Designing a minibinder against a HEPN domain-containing protein

The target is a HEPN domain-containing protein from Chitinophaga silvatica.

Target sequence: MSCLKIKSEINFNAARHLQMKYYYPSVVHCAYYSCIQLMRHVLIFNIGLSDRQMEEDRKEYYPSLGVHQYLIERLTLELQNGDCDWKKFHNEIEELRKLRTRSDYQDKVISENNSQRSIILCYSIINCLKTFFIQDSVKSI

Starting binder sequence: SEAARERRRLIPLQLFLLSELTGLLKRANGIPLAGDDPKNRIDPDTPAGKMQDAFRDELYGTSNQDEARAVYAKYLVKFAASQ

Predicted complex (target, then binder):
């Protein structure tokens, strides 16, 4: 198991525990980065793109896309090539990214409902990525 | 074969075309091009954000490079009409 996948699991568990402590902006932060870490894991280990290649391609061919936007769009297109609900994935990760922008950068309150929503989105996104890209060889048998 | 090579190029083309229209929308709305700053994100609740979202949805539904380019050409016309 890669360090990215392990850190993703840690961040998801941390988000759930922080919810119980009323630390709502931190819940959103951890939920978002749990998703980012698993998305990077998928691109590197399941799709087979190197970090260097992705950054060079982004700078040269996709300069209007930021690093996180590139990850989102690149994985969305991989889901589109598979038989998967890529629109649901894209909508959910974009909503979570919007919540993270609010929690990390904006002078605005993060409510209990915002926090709970971020956990729900995180769980849905992680399950999508695990189901479609990360298959246990025991399950494949 | 050339057909197999063209299919292999669909994802890079779709990403490129998304970046190109995104850049046009950013420039038209006074938004700096570099996307890593949250302030440089196109607000999805604006006309520009709605056009970006509609374009992505249609673009990602294409099955080959000719379809992807046709969707882009259509949205260039929509972009020009919105100016």
């Amino acid at each position: 198991m890669s360090c990215l996948k392990i850190k993703s699991e840690i961040n998801f568990n941390a988000a759930r525990h922080l919810q119980m402590k009323y630390y709502y902006p931190s819940v959103v932060h951890c939920a978002y980065y749990s998703c980012i870490q698993l998305m990077r894991h998928v691109l590197i280990f399941n799709i087979g793109l190197s970090d260097r290649q992705m950054e060079e391609d982004r700078k040269e061919y996709y300069p209007s896309l930021g690093v996180h936007q590139y990850l989102i769009e690149r994985l969305t297109l991989e889901l589109q090539n598979g038989d998967c609900d890529w629109k649901k994935f894209h909508n959910e990760i974009e909503e979570l990214r919007k919540l993270r922008t609010r929690s990390d950068y904006q002078d605005k309150v993060i409510s209990e409902n915002n926090s709970q929503r971020s956990i729900i989105l995180c769980y849905s996104i992680i399950n999508c990525l695990k189901t479609f890209f990360i298959q246990d060889s025991v399950k494949s048998i | 074969s050339e057909a197999a090579r063209e299919r292999r190029r669909l994802i890079p083309l779709q990403l490129f075309l998304l970046s190109e229209l995104t850049g046009l929308l950013k420039r038209a709305n006074g938004i700096p091009l570099a996307g890593d700053d949250p302030k440089n994100r196109i607000d999805p609740d604006t006309p520009a954000g709605k056009m970006q979202d509609a374009f992505r949805d249609e673009l990602y539904g294409t099955s080959n490079q000719d379809e992807a380019r046709a969707v882009y050409a259509k949205y260039l016309v929509k972009f020009a009409a919105s100016q």

All structures and binding outcomes here are computed, and none has been checked by experiment.

Is predicted binding better after swapping the binder's Ala34 to Gly, or not? It is far worse than for the starting design, which remains the baseline, the best design so far. Ala34 sits in a loop and only grazes target Pro63, so its contacts do not explain why the mutant has no reliable pose.

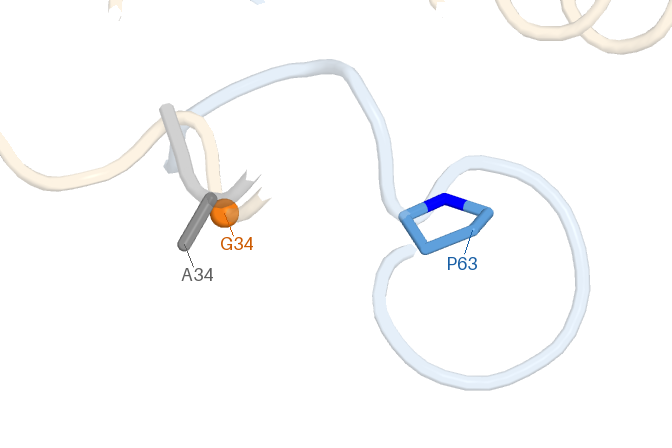
Ala34 to Gly overlaid on the earlier pose near target Pro63, with the old side chain gray, the new orange and target residues blue. Throughout, dashed lines are the polar contacts of just the one model drawn; only those that persist from model to model count as bonds in the text.

True or false: swapping Ile11 to Tyr and Leu18 to Asn changes binding very little. False; predicted binding deteriorates sharply. In the binder's first helix, Ile11 rests against target Arg74 and Leu77, and Leu18 against target Glu73. The mutant cannot be placed confidently, and neither swap can be blamed alone.

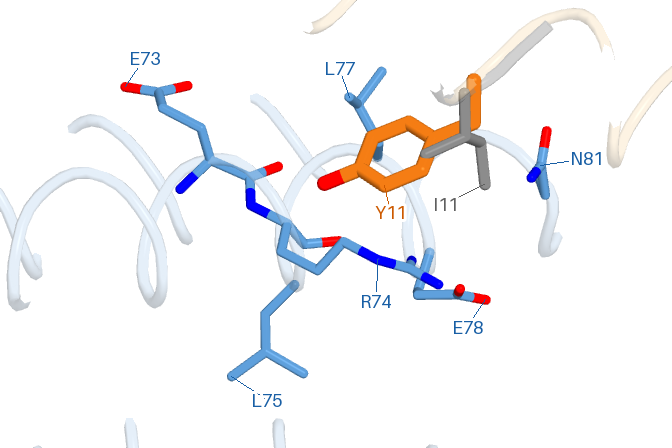
Ile11 to Tyr overlaid on the earlier pose, near target Arg74, Leu77 and Glu78.

True or false: Asp36 to Trp would boost the binder's affinity. False; predicted affinity falls steeply. This loop aspartate forms a salt bridge with target Arg58 and a hydrogen bond to the backbone of target Val67. Bulky, uncharged tryptophan probably suits this polar spot poorly, and no dependable pose emerges.

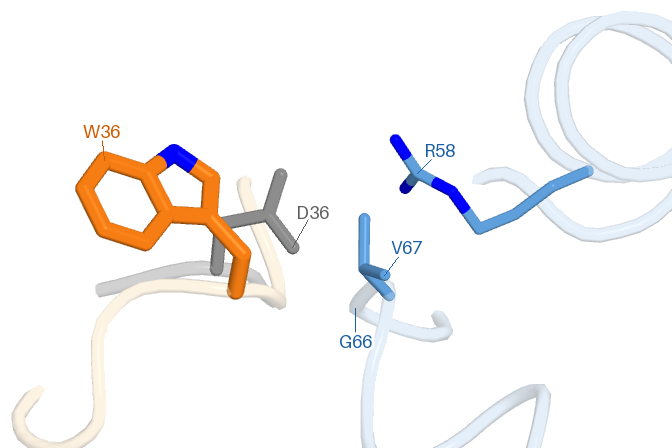
Asp36 to Trp overlaid on the earlier pose, near target Arg58, Gly66 and Val67.

Does swapping Arg56 to Gln and Tyr60 to Gln make the association less stable? Yes, the modeled association is much less stable. In the binder's second helix, Arg56 leans on target His90. Tyr60 nestles among target Glu73, Thr76, Leu77 and Trp86, hydrogen-bonding to Glu73 and, through its backbone, to target Gln80. Losing the ring may explain the mutant's uncertain placement, but that swap is not isolated.

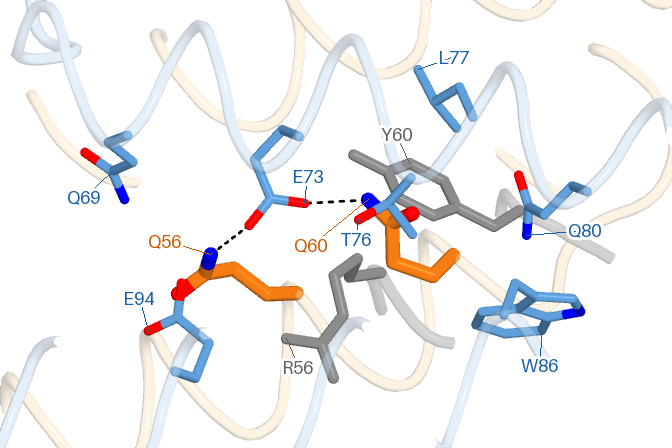
Arg56 to Gln and Tyr60 to Gln, with target Glu73, Thr76, Leu77 and Trp86.

Is binding better after Ile11 to Thr, or not? It is predicted to be far worse, with no trustworthy pose. Threonine is smaller and more polar than isoleucine, so it probably covers target Leu77 and the stalk of Arg74 less well.

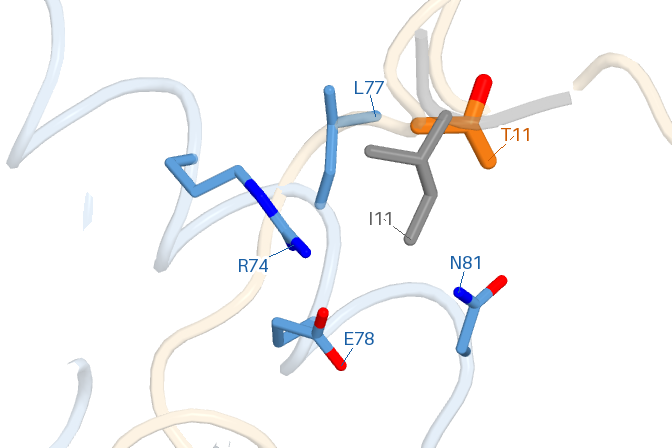
Ile11 to Thr overlaid on the earlier pose, near target Arg74 and Leu77.

True or false: compared with the baseline, Pro12 to Asp changes binding very little. False; predicted binding improves, and this mutant becomes the baseline. Proline only brushes target Tyr62, whereas aspartate forms a salt bridge with target Arg74. Binder Leu15 also trades target Arg74 for Leu65 and Tyr70. The charge pairing likely helps, and removing proline may steady the first helix.

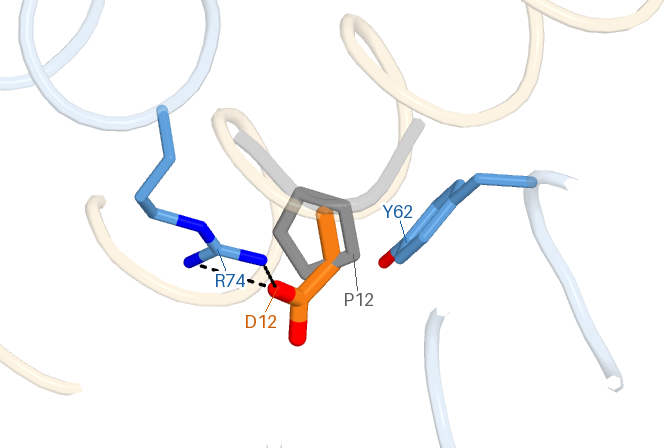
Pro12 to Asp, with target Tyr62 and Arg74.

True or false: Phe16 to Pro with Asp45 to Asn would raise affinity. False; computed affinity drops a long way. Phe16 lies against target Tyr61 and Tyr62, while proline keeps only Tyr62. In the binder's loop, position 45 loses a faint contact with target Lys98. Binder Leu15 reverts to its earlier partners, and Tyr60 loses its bond to target Gln80. Proline may distort the first helix, though the swaps' effects cannot be separated.

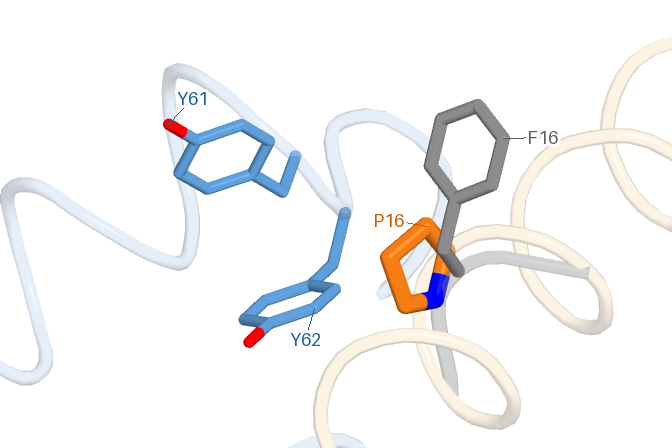
Phe16 to Pro, with target Tyr61 and Tyr62.

Does Asp36 to Trp make the association less stable now that the baseline carries Asp12? Yes, predicted stability again falls greatly. Asp36 still engages target Arg58 and Val67 in the baseline, and the mutant again lacks a convincing pose. The salt bridge at binder position 12 apparently cannot compensate.

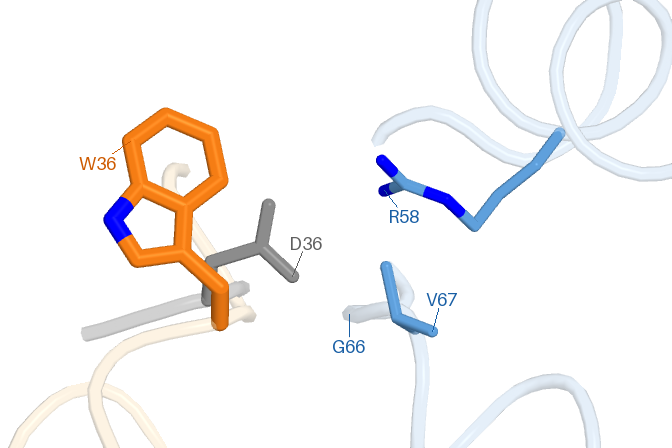
Asp36 to Trp overlaid on the earlier pose, beside target Arg58, Gly66 and Val67.

Is binding better after Phe16 to Arg, or not? Better, by prediction, and the swap joins the baseline. Arginine keeps the contact with target Tyr62 but not Tyr61. In the binder's loop, Asp36 gains packing against target Val67 while losing its Arg58 salt bridge, and Pro38 reaches target Thr101. Arginine's flat tip can lie along an aromatic ring, but these mixed changes do not clearly explain the gain.

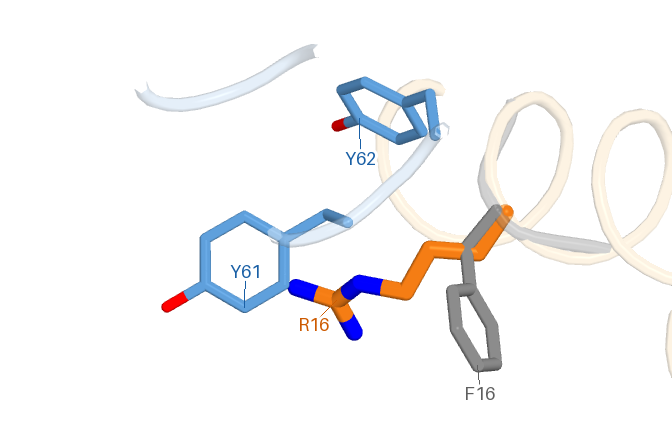
Phe16 to Arg, with target Tyr61 and Tyr62.

True or false: Arg8 to Glu with Arg16 to Phe makes little difference to binding. False; modeled binding deteriorates badly, and the pose becomes uncertain. Arg8, in the first helix, sits near the like charge of target Arg74 but pairs with target Glu78. Glutamate could turn that pairing into repulsion, although undoing the favorable swap at position 16 may also contribute.

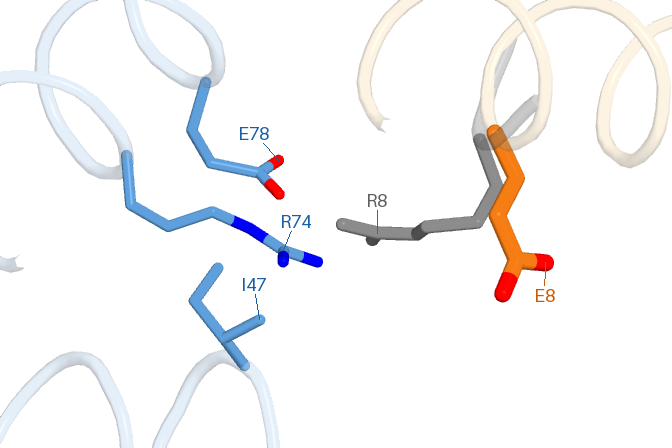
Arg8 to Glu overlaid on the earlier pose, near target Arg74 and Glu78.

True or false: Ile11 to Ser with Ser19 to Lys would boost affinity. False; expected affinity plunges, with no reliable pose. Ser19, also in the first helix, fits against target Tyr62 and Leu65 and hydrogen-bonds with target Ser64. Lysine may crowd that site, while serine at position 11 offers target Leu77 little nonpolar surface. Either could be responsible.

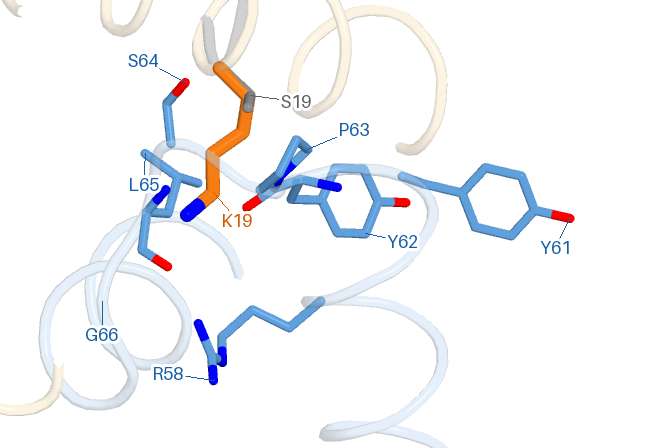
Ser19 to Lys overlaid on the earlier pose, near target Tyr62, Ser64 and Leu65.

Does Ile11 to Tyr alone make the association less stable? No, predicted stability is about the same, and the baseline keeps isoleucine. Tyrosine gives up target Arg74 but lies against Leu77 and Glu78 and hydrogen-bonds to the Leu77 backbone. This casts suspicion on Leu18 to Asn in the earlier pair, though the baseline has since changed.

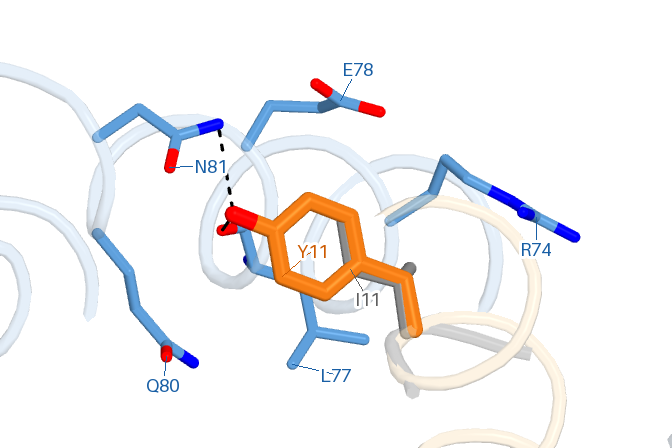
Ile11 to Tyr, with target Arg74, Leu77 and Glu78.

Is binding better after Ser19 to Trp, or not? It is computed to be far worse. Tryptophan spreads over target Tyr61 through Ser64 and hydrogen-bonds to Ser64. However, binder Arg16 loses target Tyr62, and binder Thr22 and Gly23 lose target Ser64. The large ring seems to push its neighbors off the target loop.

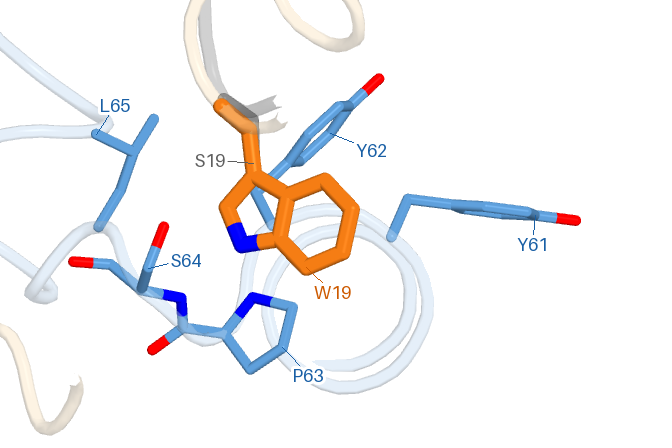
Ser19 to Trp, with target Tyr61, Tyr62, Pro63 and Ser64.

True or false: Leu18 to Phe with Ala34 to Gly changes binding very little. False; predicted binding improves, and both swaps enter the baseline. Phenylalanine keeps target Glu73 and also reaches the nonpolar Leu65. Where alanine skimmed target Pro63, the glycine backbone hydrogen-bonds to target Arg58. Neither swap earns sole credit, and since Gly34 alone fared badly in the starting design, its effect appears to depend on context.

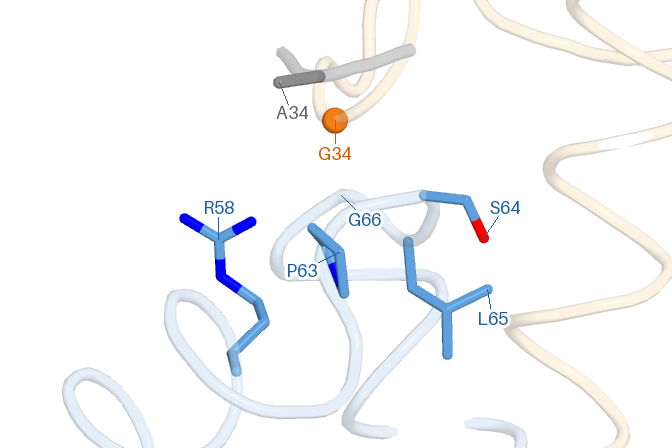
Ala34 to Gly, with target Arg58, Pro63 and Ser64.

True or false: Thr22 to Gln would raise affinity. False; predicted affinity stays level, and the swap is not kept. This first-helix threonine touches target Ser64 and Leu65. Glutamine adds a hydrogen bond to Ser64 but leaves Leu65, while binder Gly34 gains backbone bonds to target Pro63 and Ser64. The gains and losses may cancel.

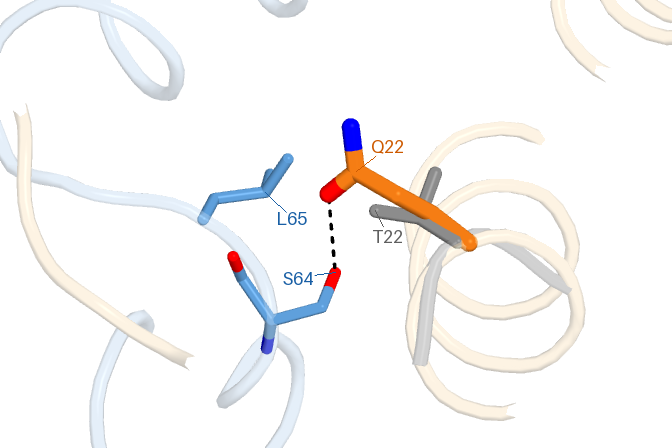
Thr22 to Gln, with target Ser64 and Leu65.

Does Pro38 to Phe make the association less stable? No, modeled stability hardly moves, and proline stays. Either ring at this loop position rests on target Thr101 and Tyr105. Nearby, binder Asp36 lets go of target Gly66 and Val67 as binder Asp37 picks up Gly66, suggesting the loop adjusts without net benefit.

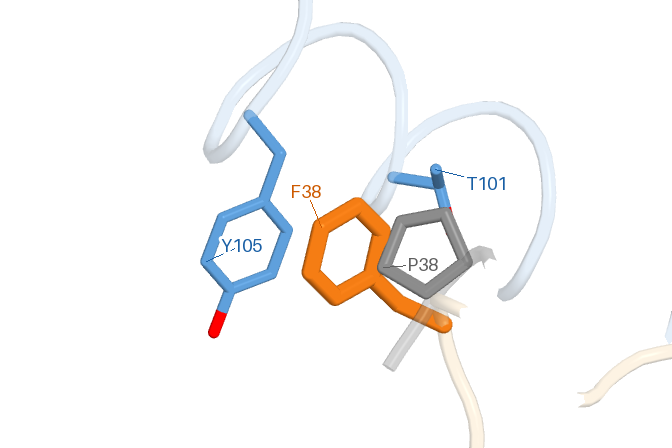
Pro38 to Phe, with target Thr101 and Tyr105.

Is binding better after Asp57 to Asn, or not? Not better; the prediction is essentially unchanged, and the baseline stands. Both side chains scarcely reach target Trp86 and Lys87 from the second helix, so the charge here probably matters little.

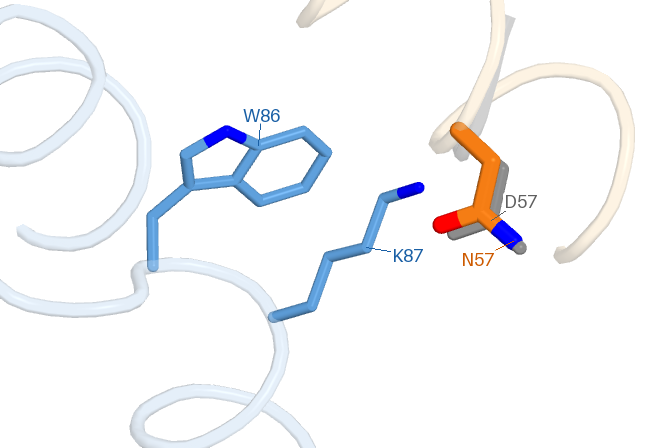
Asp57 to Asn, with target Trp86 and Lys87.

The best design overall carries Pro12 to Asp, Phe16 to Arg, Leu18 to Phe and Ala34 to Gly. It is predicted to bind far better than the starting design, with a confidently modeled interface.

Final binder sequence: SEAARERRRLIDLQLRLFSELTGLLKRANGIPLGGDDPKNRIDPDTPAGKMQDAFRDELYGTSNQDEARAVYAKYLVKFAASQ

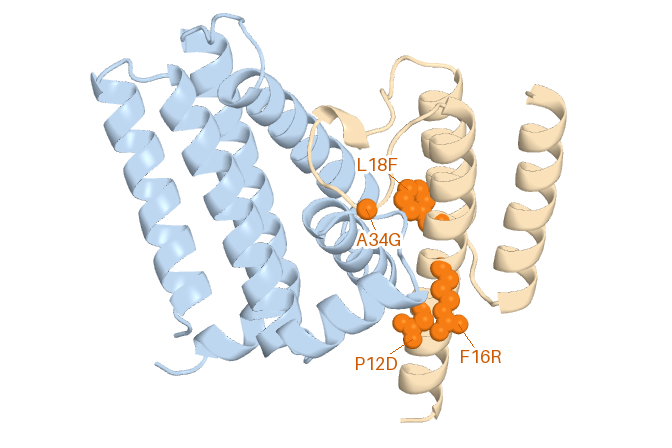
The whole final complex, with the target pale blue, the binder pale orange and side chains that differ from the start as orange spheres.

The predictions favor a first helix that lays substantial side chains on the target surface around Leu65, Glu73 and Leu77: isoleucine or tyrosine at binder position 11, leucine at 15, and phenylalanine at 18, accompanied by Gly34 in the loop. They also favor complementary charges, with binder Asp12 facing target Arg74 and binder Arg8 facing target Glu78. Beside target Tyr62 and Ser64, arginine fares best of the residues tried at position 16, and small, polar serine at 19.

Elsewhere, the models support keeping binder Asp36 against the target backbone at Val67, and binder Arg56 and Tyr60 around target Glu73. They disfavor a small polar residue at 11 and tryptophan at 19 or 36. Glutamate at 8, proline at 16, asparagine at 18 and lysine at 19 are also suspect, though each appears only alongside another swap.